The target is the BACK domain of the Arabidopsis thaliana BTB/POZ domain-containing protein At2g46260.

Target sequence: QPLTDAAKQFLASRYKDITKFHDEVMALPLAGIEAILSSDDLQIASEDAVYDFVLKWARGQYSSLEDRREILGSRLALYIRFPYMTCRKLKKV

Starting nanobody, numbered sequentially: EVQLVESGGGLVQPGGSLRLSCAASGRTSSILRTGWFRQAPGKGRELVASIDAGDGATYYPDSVEGRFTISRDNAKRMVYLQMNSLRAEDTAVYYCAALARLLNGDKQTYWGQGTQVTVSS

Modelled complex:
């Protein structure tokens, strides 16, 4: 359990508009991304936007497709609504 | 607020089948998505199937697609994983997990305790 509830709330509040603090968000570790995704404060337009955000973050954190597939298929998996996205985004990049 | 209990694990021969069950209790109407994960010794936990609570849409990674089927029975508050054509590499502890919306609007994942599946001759 790497983050306290207070830390999760701070990250969720600061990064509720992920476009405003883009570079800071892309530098967050996995636990920070999970805190953002779990928060009701998150201001994001759609399930596609959730996927696009997570994929962009994963591309910045992991250079290989295999590593990106693993992280998206583990702790972040239930936050992503895979059935409304083409699997080609995960498989091709 | 949500409790999950897995059952149905056991020892099975390669090529065999097994059905896992996940019984949900508590605020089950708050569940947004349910998934099955597995963790083999020395490996990380990985998603092997998920089902959306609203429209029932499913997802499977390539490693199990065509062999595993997730399904649900809303009246019984059950989610199932049918595993066919089992291989030694499917040996793992299998976990049921549900993403649920809390009363304050935040989301939280709840986990069962896991059930062991061993594929061995």
């Amino acid at each position: 359990q790497p983050l306290t509830d207070a830390a999760k709330q701070f990250l969720a509040s600061r990064y509720k508009d992920i476009t405003k603090f883009h570079d800071e968000v892309m530098a967050l570790p996995l636990a920070g991304i999970e805190a953002i995704l779990s928060s009701d404060d998150l201001q994001i337009a759609s399930e596609d936007a959730v996927y696009d955000f997570v994929l962009k973050w994963a591309r910045g954190q992991y250079s290989s497709l295999e590593d990106r597939r693993e992280i998206l298929g583990s702790r972040l998996a239930l936050y992503i609504r895979f059935p409304y996205m083409t699997c080609r985004k995960l498989k091709k990049v | 607020e949500v409790q999950l209990v897995e059952s149905g694990g056991g020892l099975v021969q390669p090529g065999g089948s097994l059905r896992l069950s996940c019984a949900a209790s508590g605020r089950t109407s708050s569940i947004l998505r349910t998934g099955w994960f597995r963790q083999a010794p020395g490996k990380g936990r990985e998603l092997v199937a998920s089902i959306d609570a609203g429209d029932g849409a499913t997802y499977y990674p390539d490693s199990v697609e065509g062999r595993f089927t997730i399904s649900r029975d809303n009246a019984k508050r059950m989610v199932y994983l049918q595993m066919n054509s089992l291989r030694a590499e499917d040996t793992a502890v299998y976990y049921c997990a549900a993403l649920a919306r809390l009363l304050n609007g935040d989301k939280q994942t709840y986990w069962g305790q896991g059930t062991q599946v061993t594929v061995s001759s």

Every structure and change in binding described here was predicted by computer, not measured.

## Design 1: L99→P and T109→G

With L99→P and T109→G in CDR3, the nanobody was expected to be a much weaker binder than the starting design. L99 had rested against target L78 and Y79, which T109 only grazed, and the variant could not be placed confidently. Proline restricts the backbone while glycine loosens it, so either could have disturbed the loop over this hydrophobic patch. The start remained the current lead.

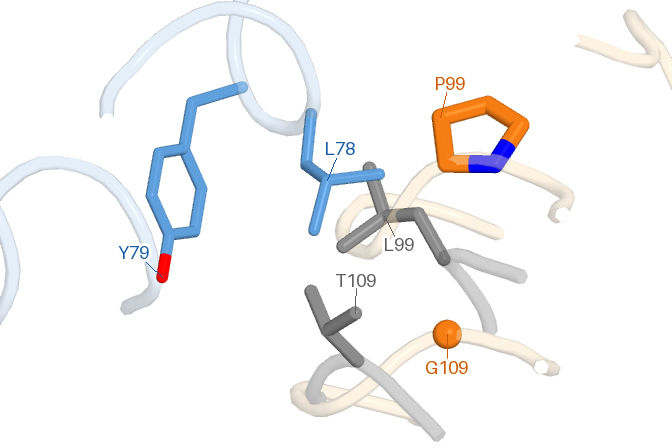
L99→P and T109→G beside target L78 and Y79, with old side chains in gray, new ones in orange and target residues in blue. Dashes in these pictures mark polar contacts in a single prediction; only those that persist from model to model count as bonds in the text.

## Design 2: A98→L and K107→A

The CDR3 mutations A98→L and K107→A left predicted binding about the same and were not kept. Leucine, like alanine, scarcely reached target L78, while A107 still touched target S38 but lost the backbone hydrogen bond. The pose shifted: binder L47 let go of target G73 and A77, and CDR2 gained contacts with target Y84 and R88, perhaps offsetting the losses.

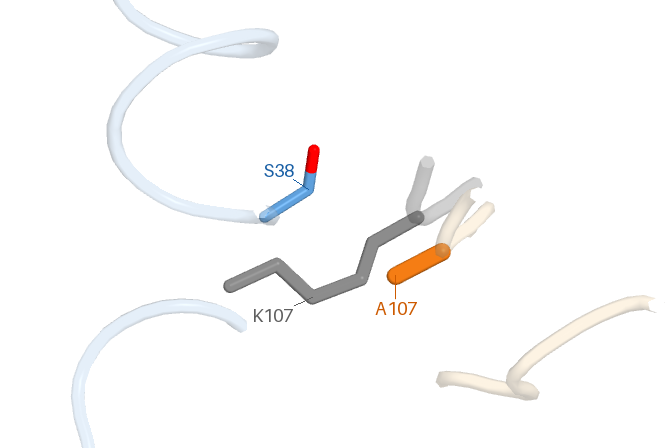
K107→A near target S38, with the old binder laid onto the new pose.

## Design 3: D55→N

D55→N in CDR2 was expected to give a comparable binder. Asparagine preserved the hydrogen bond to target Y84, though not the packing against it, suggesting that the negative charge was dispensable in this design. D55 stayed.

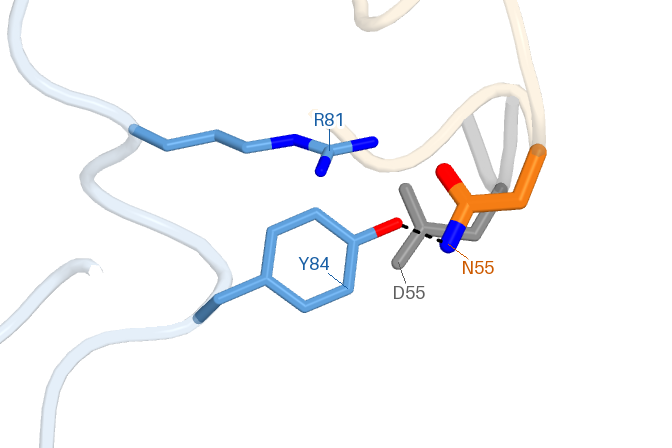
D55→N with target R81 and Y84.

## Design 4: D52→N

The design carrying D52→N in CDR2 was expected to be a stronger binder and became the current lead. It gave up a salt bridge to target R81, which asparagine only brushed, along with CDR2 packing on target P83. However, binder R33 was no longer close to the like charge of R81 and formed a salt bridge with target E47. That better arrangement of charges may have outweighed the losses.

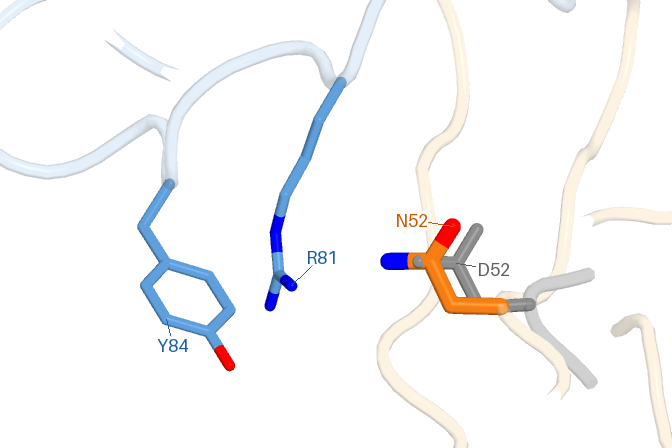
D52→N with target R81 and Y84.

## Design 5: Y59→G

Y59→G in CDR2 was predicted to weaken binding greatly and was dropped. The tyrosine had lain against target F82, whereas glycine made no lasting contact. Binder R33 also lost target E47 and again approached the charge of target R81, so the ring may have both covered a hydrophobic surface and steadied the pose.

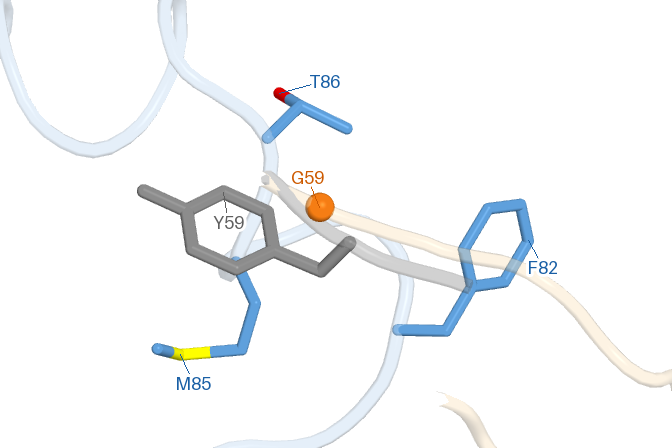
Y59→G beside target F82, M85 and T86.

## Design 6: D106→Y

After D106→Y in CDR3, the expected binding was essentially unchanged. A hydrogen bond to the backbone of target D40 gave way to packing against target Q9 and S39, while binder G105 and K107 gained bonds to the target backbone at D40 and L37, respectively. The exchange was apparently even, and the current lead stood.

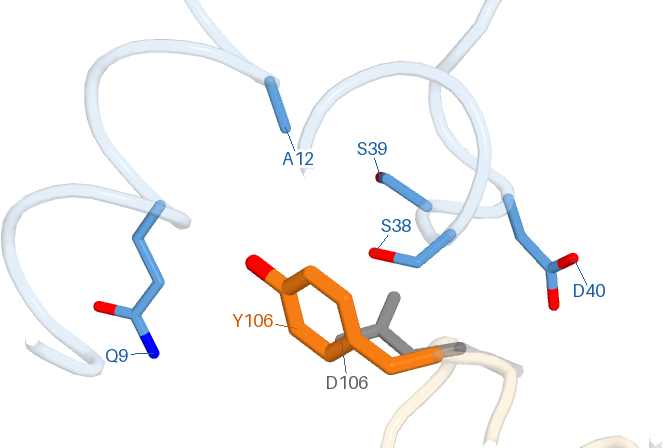
D106→Y among target Q9, A12, S38, S39 and D40.

## Design 7: K107→R

K107→R in CDR3 was expected to make a weaker binder. Arginine kept the backbone pairing with target S38 and added a hydrogen bond to the backbone of target L37, but lost lysine's packing on S38. Its broad guanidinium group may have fitted less snugly despite the same charge. Lysine was retained.

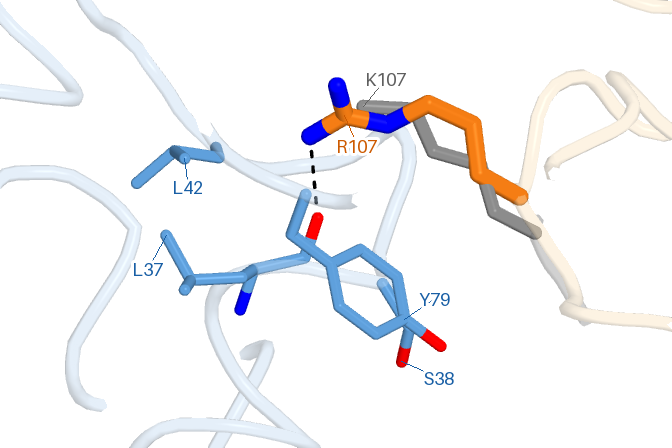
K107→R with target L37, S38, L42 and Y79.

## Design 8: S50→K

A much weaker binder was expected from S50→K in CDR2, and it was discarded. The small serine had lightly touched target L78, and with lysine no reliable pose emerged. A long, charged side chain probably had neither room nor enough water beside that leucine.

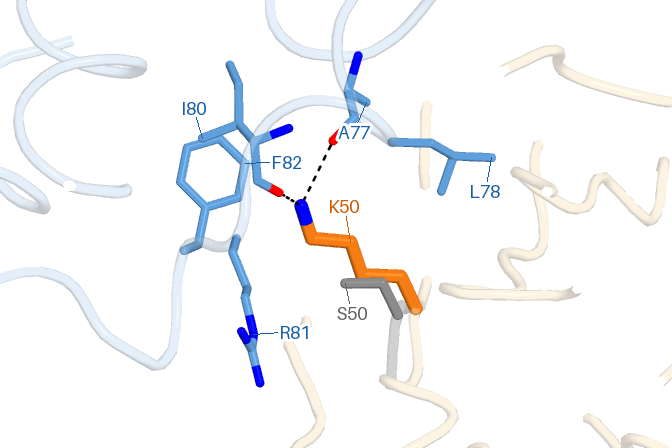
S50→K facing target A77, L78, I80, R81 and F82.

## Design 9: N52→Y

With N52→Y in CDR2, the nanobody was expected to bind about as well as the current lead. Tyrosine leaned on target R81, which asparagine had only skimmed, and hydrogen-bonded to the backbone of target I80. Binder R33 and K107 gained bonds to the target backbone, but R33 lost its own packing on R81. The ring may partly have replaced an existing contact, and N52 stayed.

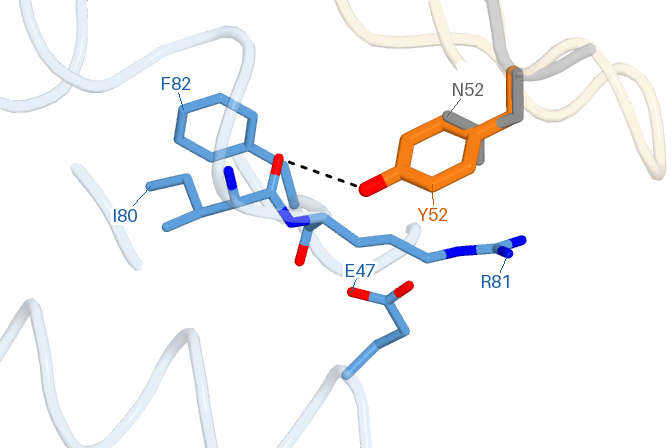
N52→Y with target E47, I80, R81 and F82.

## Design 10: L32→K and A98→V

Together, L32→K in CDR1 and A98→V in CDR3 were expected to give a stronger binder, and both entered the current lead. Position 32 had no stable target contact before or after, and position 98 remained at the edge of target L78. The gain in contacts came at binder T109, which settled against target L78 and Y79. Valine may have braced the base of CDR3, but the two contributions were not separated here.

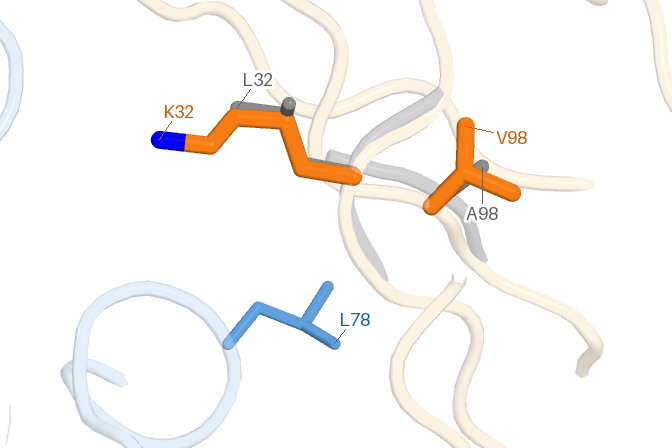
A98→V and L32→K, shown with target L78.

## Design 11: G35→N and V98→R

G35→N in CDR1 with V98→R in CDR3 lowered predicted binding sharply, and neither was kept. Both original residues had bordered target L78, and the variant had no dependable pose. Larger polar groups may have crowded this hydrophobic spot, though either mutation could have been responsible.

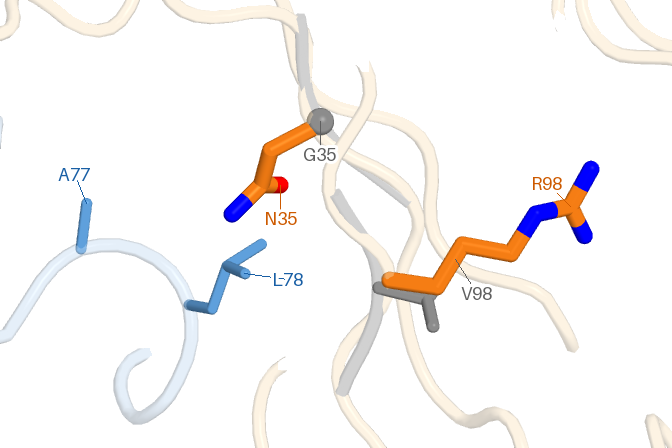
G35→N and V98→R near target A77 and L78, with the variant laid onto the earlier design's pose.

## Design 12: R33→Y and D106→T

The design combining R33→Y in CDR1 and D106→T in CDR3 was expected to be a far weaker binder and was set aside. R33 had bridged to target E47, bonded to the backbone of target L78 and packed against L78 and R81, while binder D106 had bonded to the backbone of target D40. The variant's placement was uncertain. Since position 106 had tolerated tyrosine, losing arginine seemed the likelier cause, although this pair could not establish that.

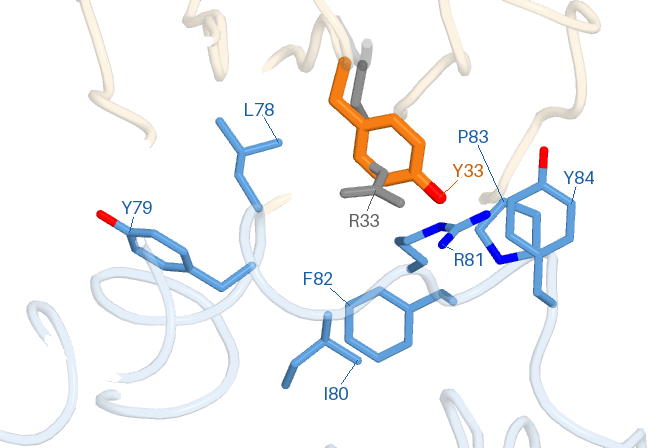
R33→Y beside the target stretch from L78 to Y84.

## Design 13: G105→N and D106→L

G105→N and D106→L in CDR3 made no appreciable difference to expected binding and were not adopted. N105 took over hydrogen bonding to target D40 through its backbone, while L106 lay against target D5, K8 and Q9. Binder Y59 and D62 also reached target R88, the latter through a salt bridge. The contacts did not explain why these additions brought no benefit.

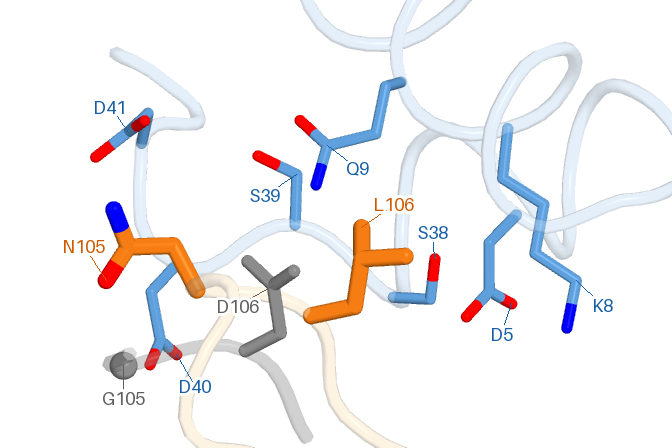
D106→L and G105→N with target D5, K8, Q9 and S38 to D41.

## Design 14: G35→D and L99→V

Pairing G35→D in CDR1 with L99→V in CDR3 was expected to yield a much weaker binder, so the current lead stood. G35 had bordered target L78 and binder L99 had covered L78 and Y79, but no convincing pose was found for the variant. Burying a carboxylate, shortening the hydrophobic side chain, or both could have spoiled the fit.

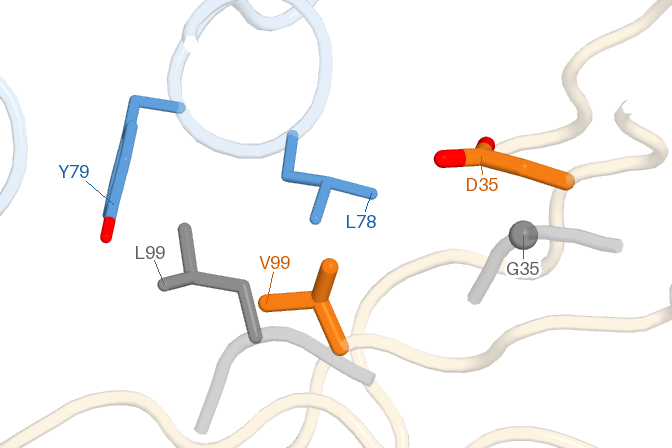
L99→V and G35→D beside target L78 and Y79.

## Design 15: R33→N

R33→N in CDR1 gave a design expected to be a weaker binder, and arginine stayed. Asparagine still bonded to the backbone of target L78 but lost the salt bridge to target E47 and the packing on L78 and R81. Binder T109 also came away from target L78 and Y79. Arginine's length and charge appeared to matter beyond its hydrogen bond.

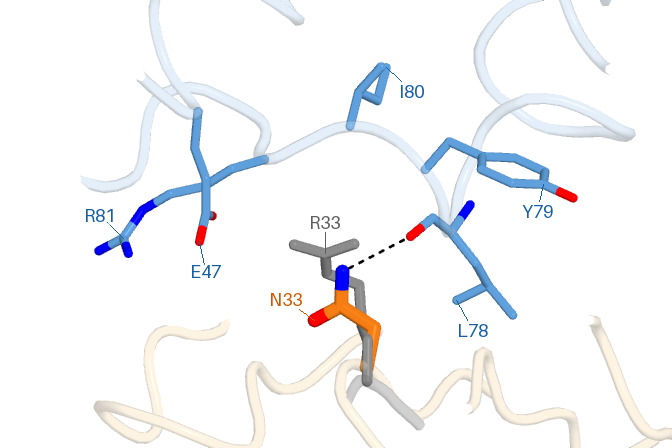
R33→N with target E47 and L78 to R81.

## Design 16: N52→Q

N52→Q in CDR2 was expected to make neither a stronger nor a weaker binder and was not carried forward. The longer amide rested more fully on target R81. With asparagine, glutamine and tyrosine all faring alike, the absence of negative charge seemed more important here than size.

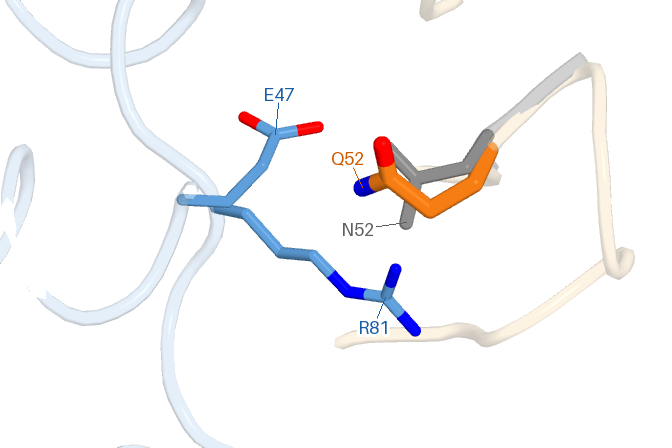
N52→Q near target E47 and R81.

## Design 17: G105→I

For G105→I in CDR3, the expectation was a weaker binder, so glycine remained. Isoleucine paired its backbone with target D40, which glycine had hardly touched, and binder R101 packed there too, but binder D106 lost its hydrogen bond. A similar exchange had been harmless in design 13, so the cost may instead have come from fitting a β-branched residue into the loop.

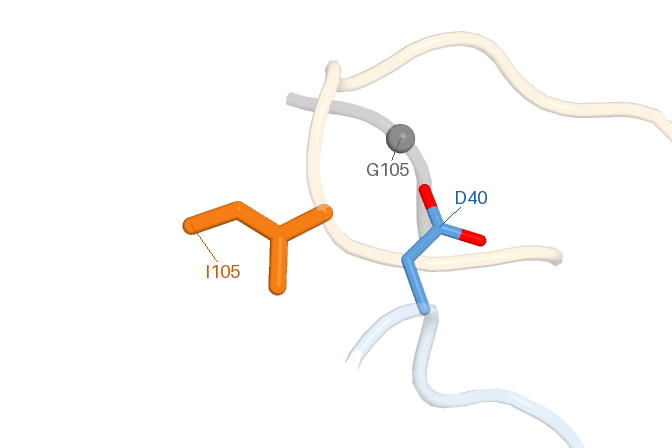
G105→I beside target D40.

## Design 18: R101→Y

With R101→Y in CDR3, the nanobody was expected to be a stronger binder and became the current lead. R101 had formed a salt bridge with target D40 in the starting design, but by now had no persistent target contact, and neither did tyrosine. Instead, binder K32 gained a salt bridge to target E47. The effect seemed indirect, and the contacts did not reveal how it arose.

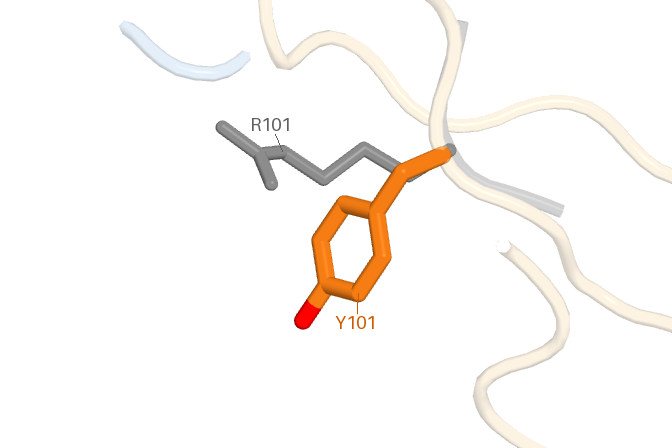
R101→Y, with no target residue near enough to be drawn.

## Design 19: K32→A

K32→A in CDR1 was expected to produce a weaker binder, and lysine was kept. Alanine lost the salt bridge to target E47 and offered nothing in its place. This single mutation supported a role for the lysine's charge and reach, at least with binder Y101 present.

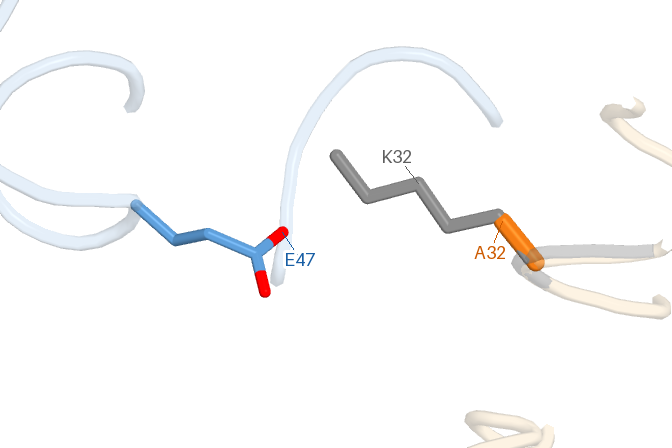
K32→A near target E47.

## What the predictions favored

The best overall was design 18, carrying L32→K, D52→N, A98→V and R101→Y. It was expected to be a much stronger binder than the start, with moderate confidence in its modelled interface.

Final sequence: EVQLVESGGGLVQPGGSLRLSCAASGRTSSIKRTGWFRQAPGKGRELVASINAGDGATYYPDSVEGRFTISRDNAKRMVYLQMNSLRAEDTAVYYCAVLAYLLNGDKQTYWGQGTQVTVSS

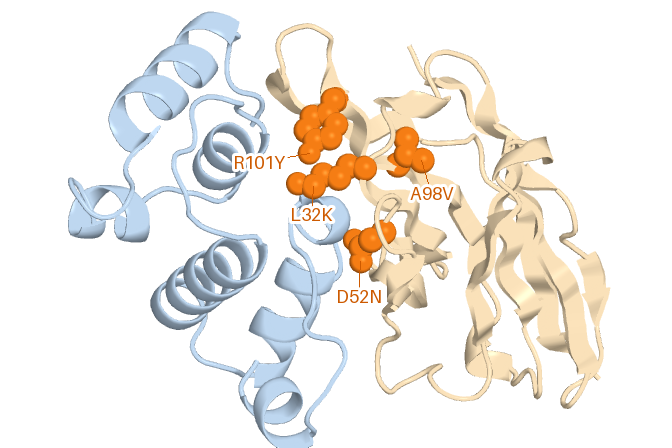
The whole final complex, with the target in pale blue, the binder in pale orange and side chains that differ from the start as orange spheres.

The predictions favored a close hydrophobic fit around target L78 and Y79, supplied by binder F37, L99 and T109, with an aromatic Y59 against target F82. Framework L47 also packed on target G73, A77 and F82, although neither it nor F37 was mutated. Small residues at binder positions 35 and 50 and a nonpolar one at 98 suited this patch. Every design that introduced a charge at those positions fared much worse, though only S50→K was tested alone.

Beside the patch, the predictions favored long, positive side chains at binder positions 32 and 33 for target E47, and a neutral residue at 52. Binder D55 ended up in a salt bridge with target R81, and tyrosine was preferred to arginine at binder position 101 without a direct contact. Along target L37 to D40, CDR3 relied mainly on hydrogen bonds to the target backbone, with lysine preferred to arginine at 107 and room for variety at 106. The changes to avoid, on these predictions, were charges crowded against target L78, isoleucine at binder position 105, the loss of binder K32, R33 or Y59, and probably the replacement of L99, which was only ever changed alongside another residue.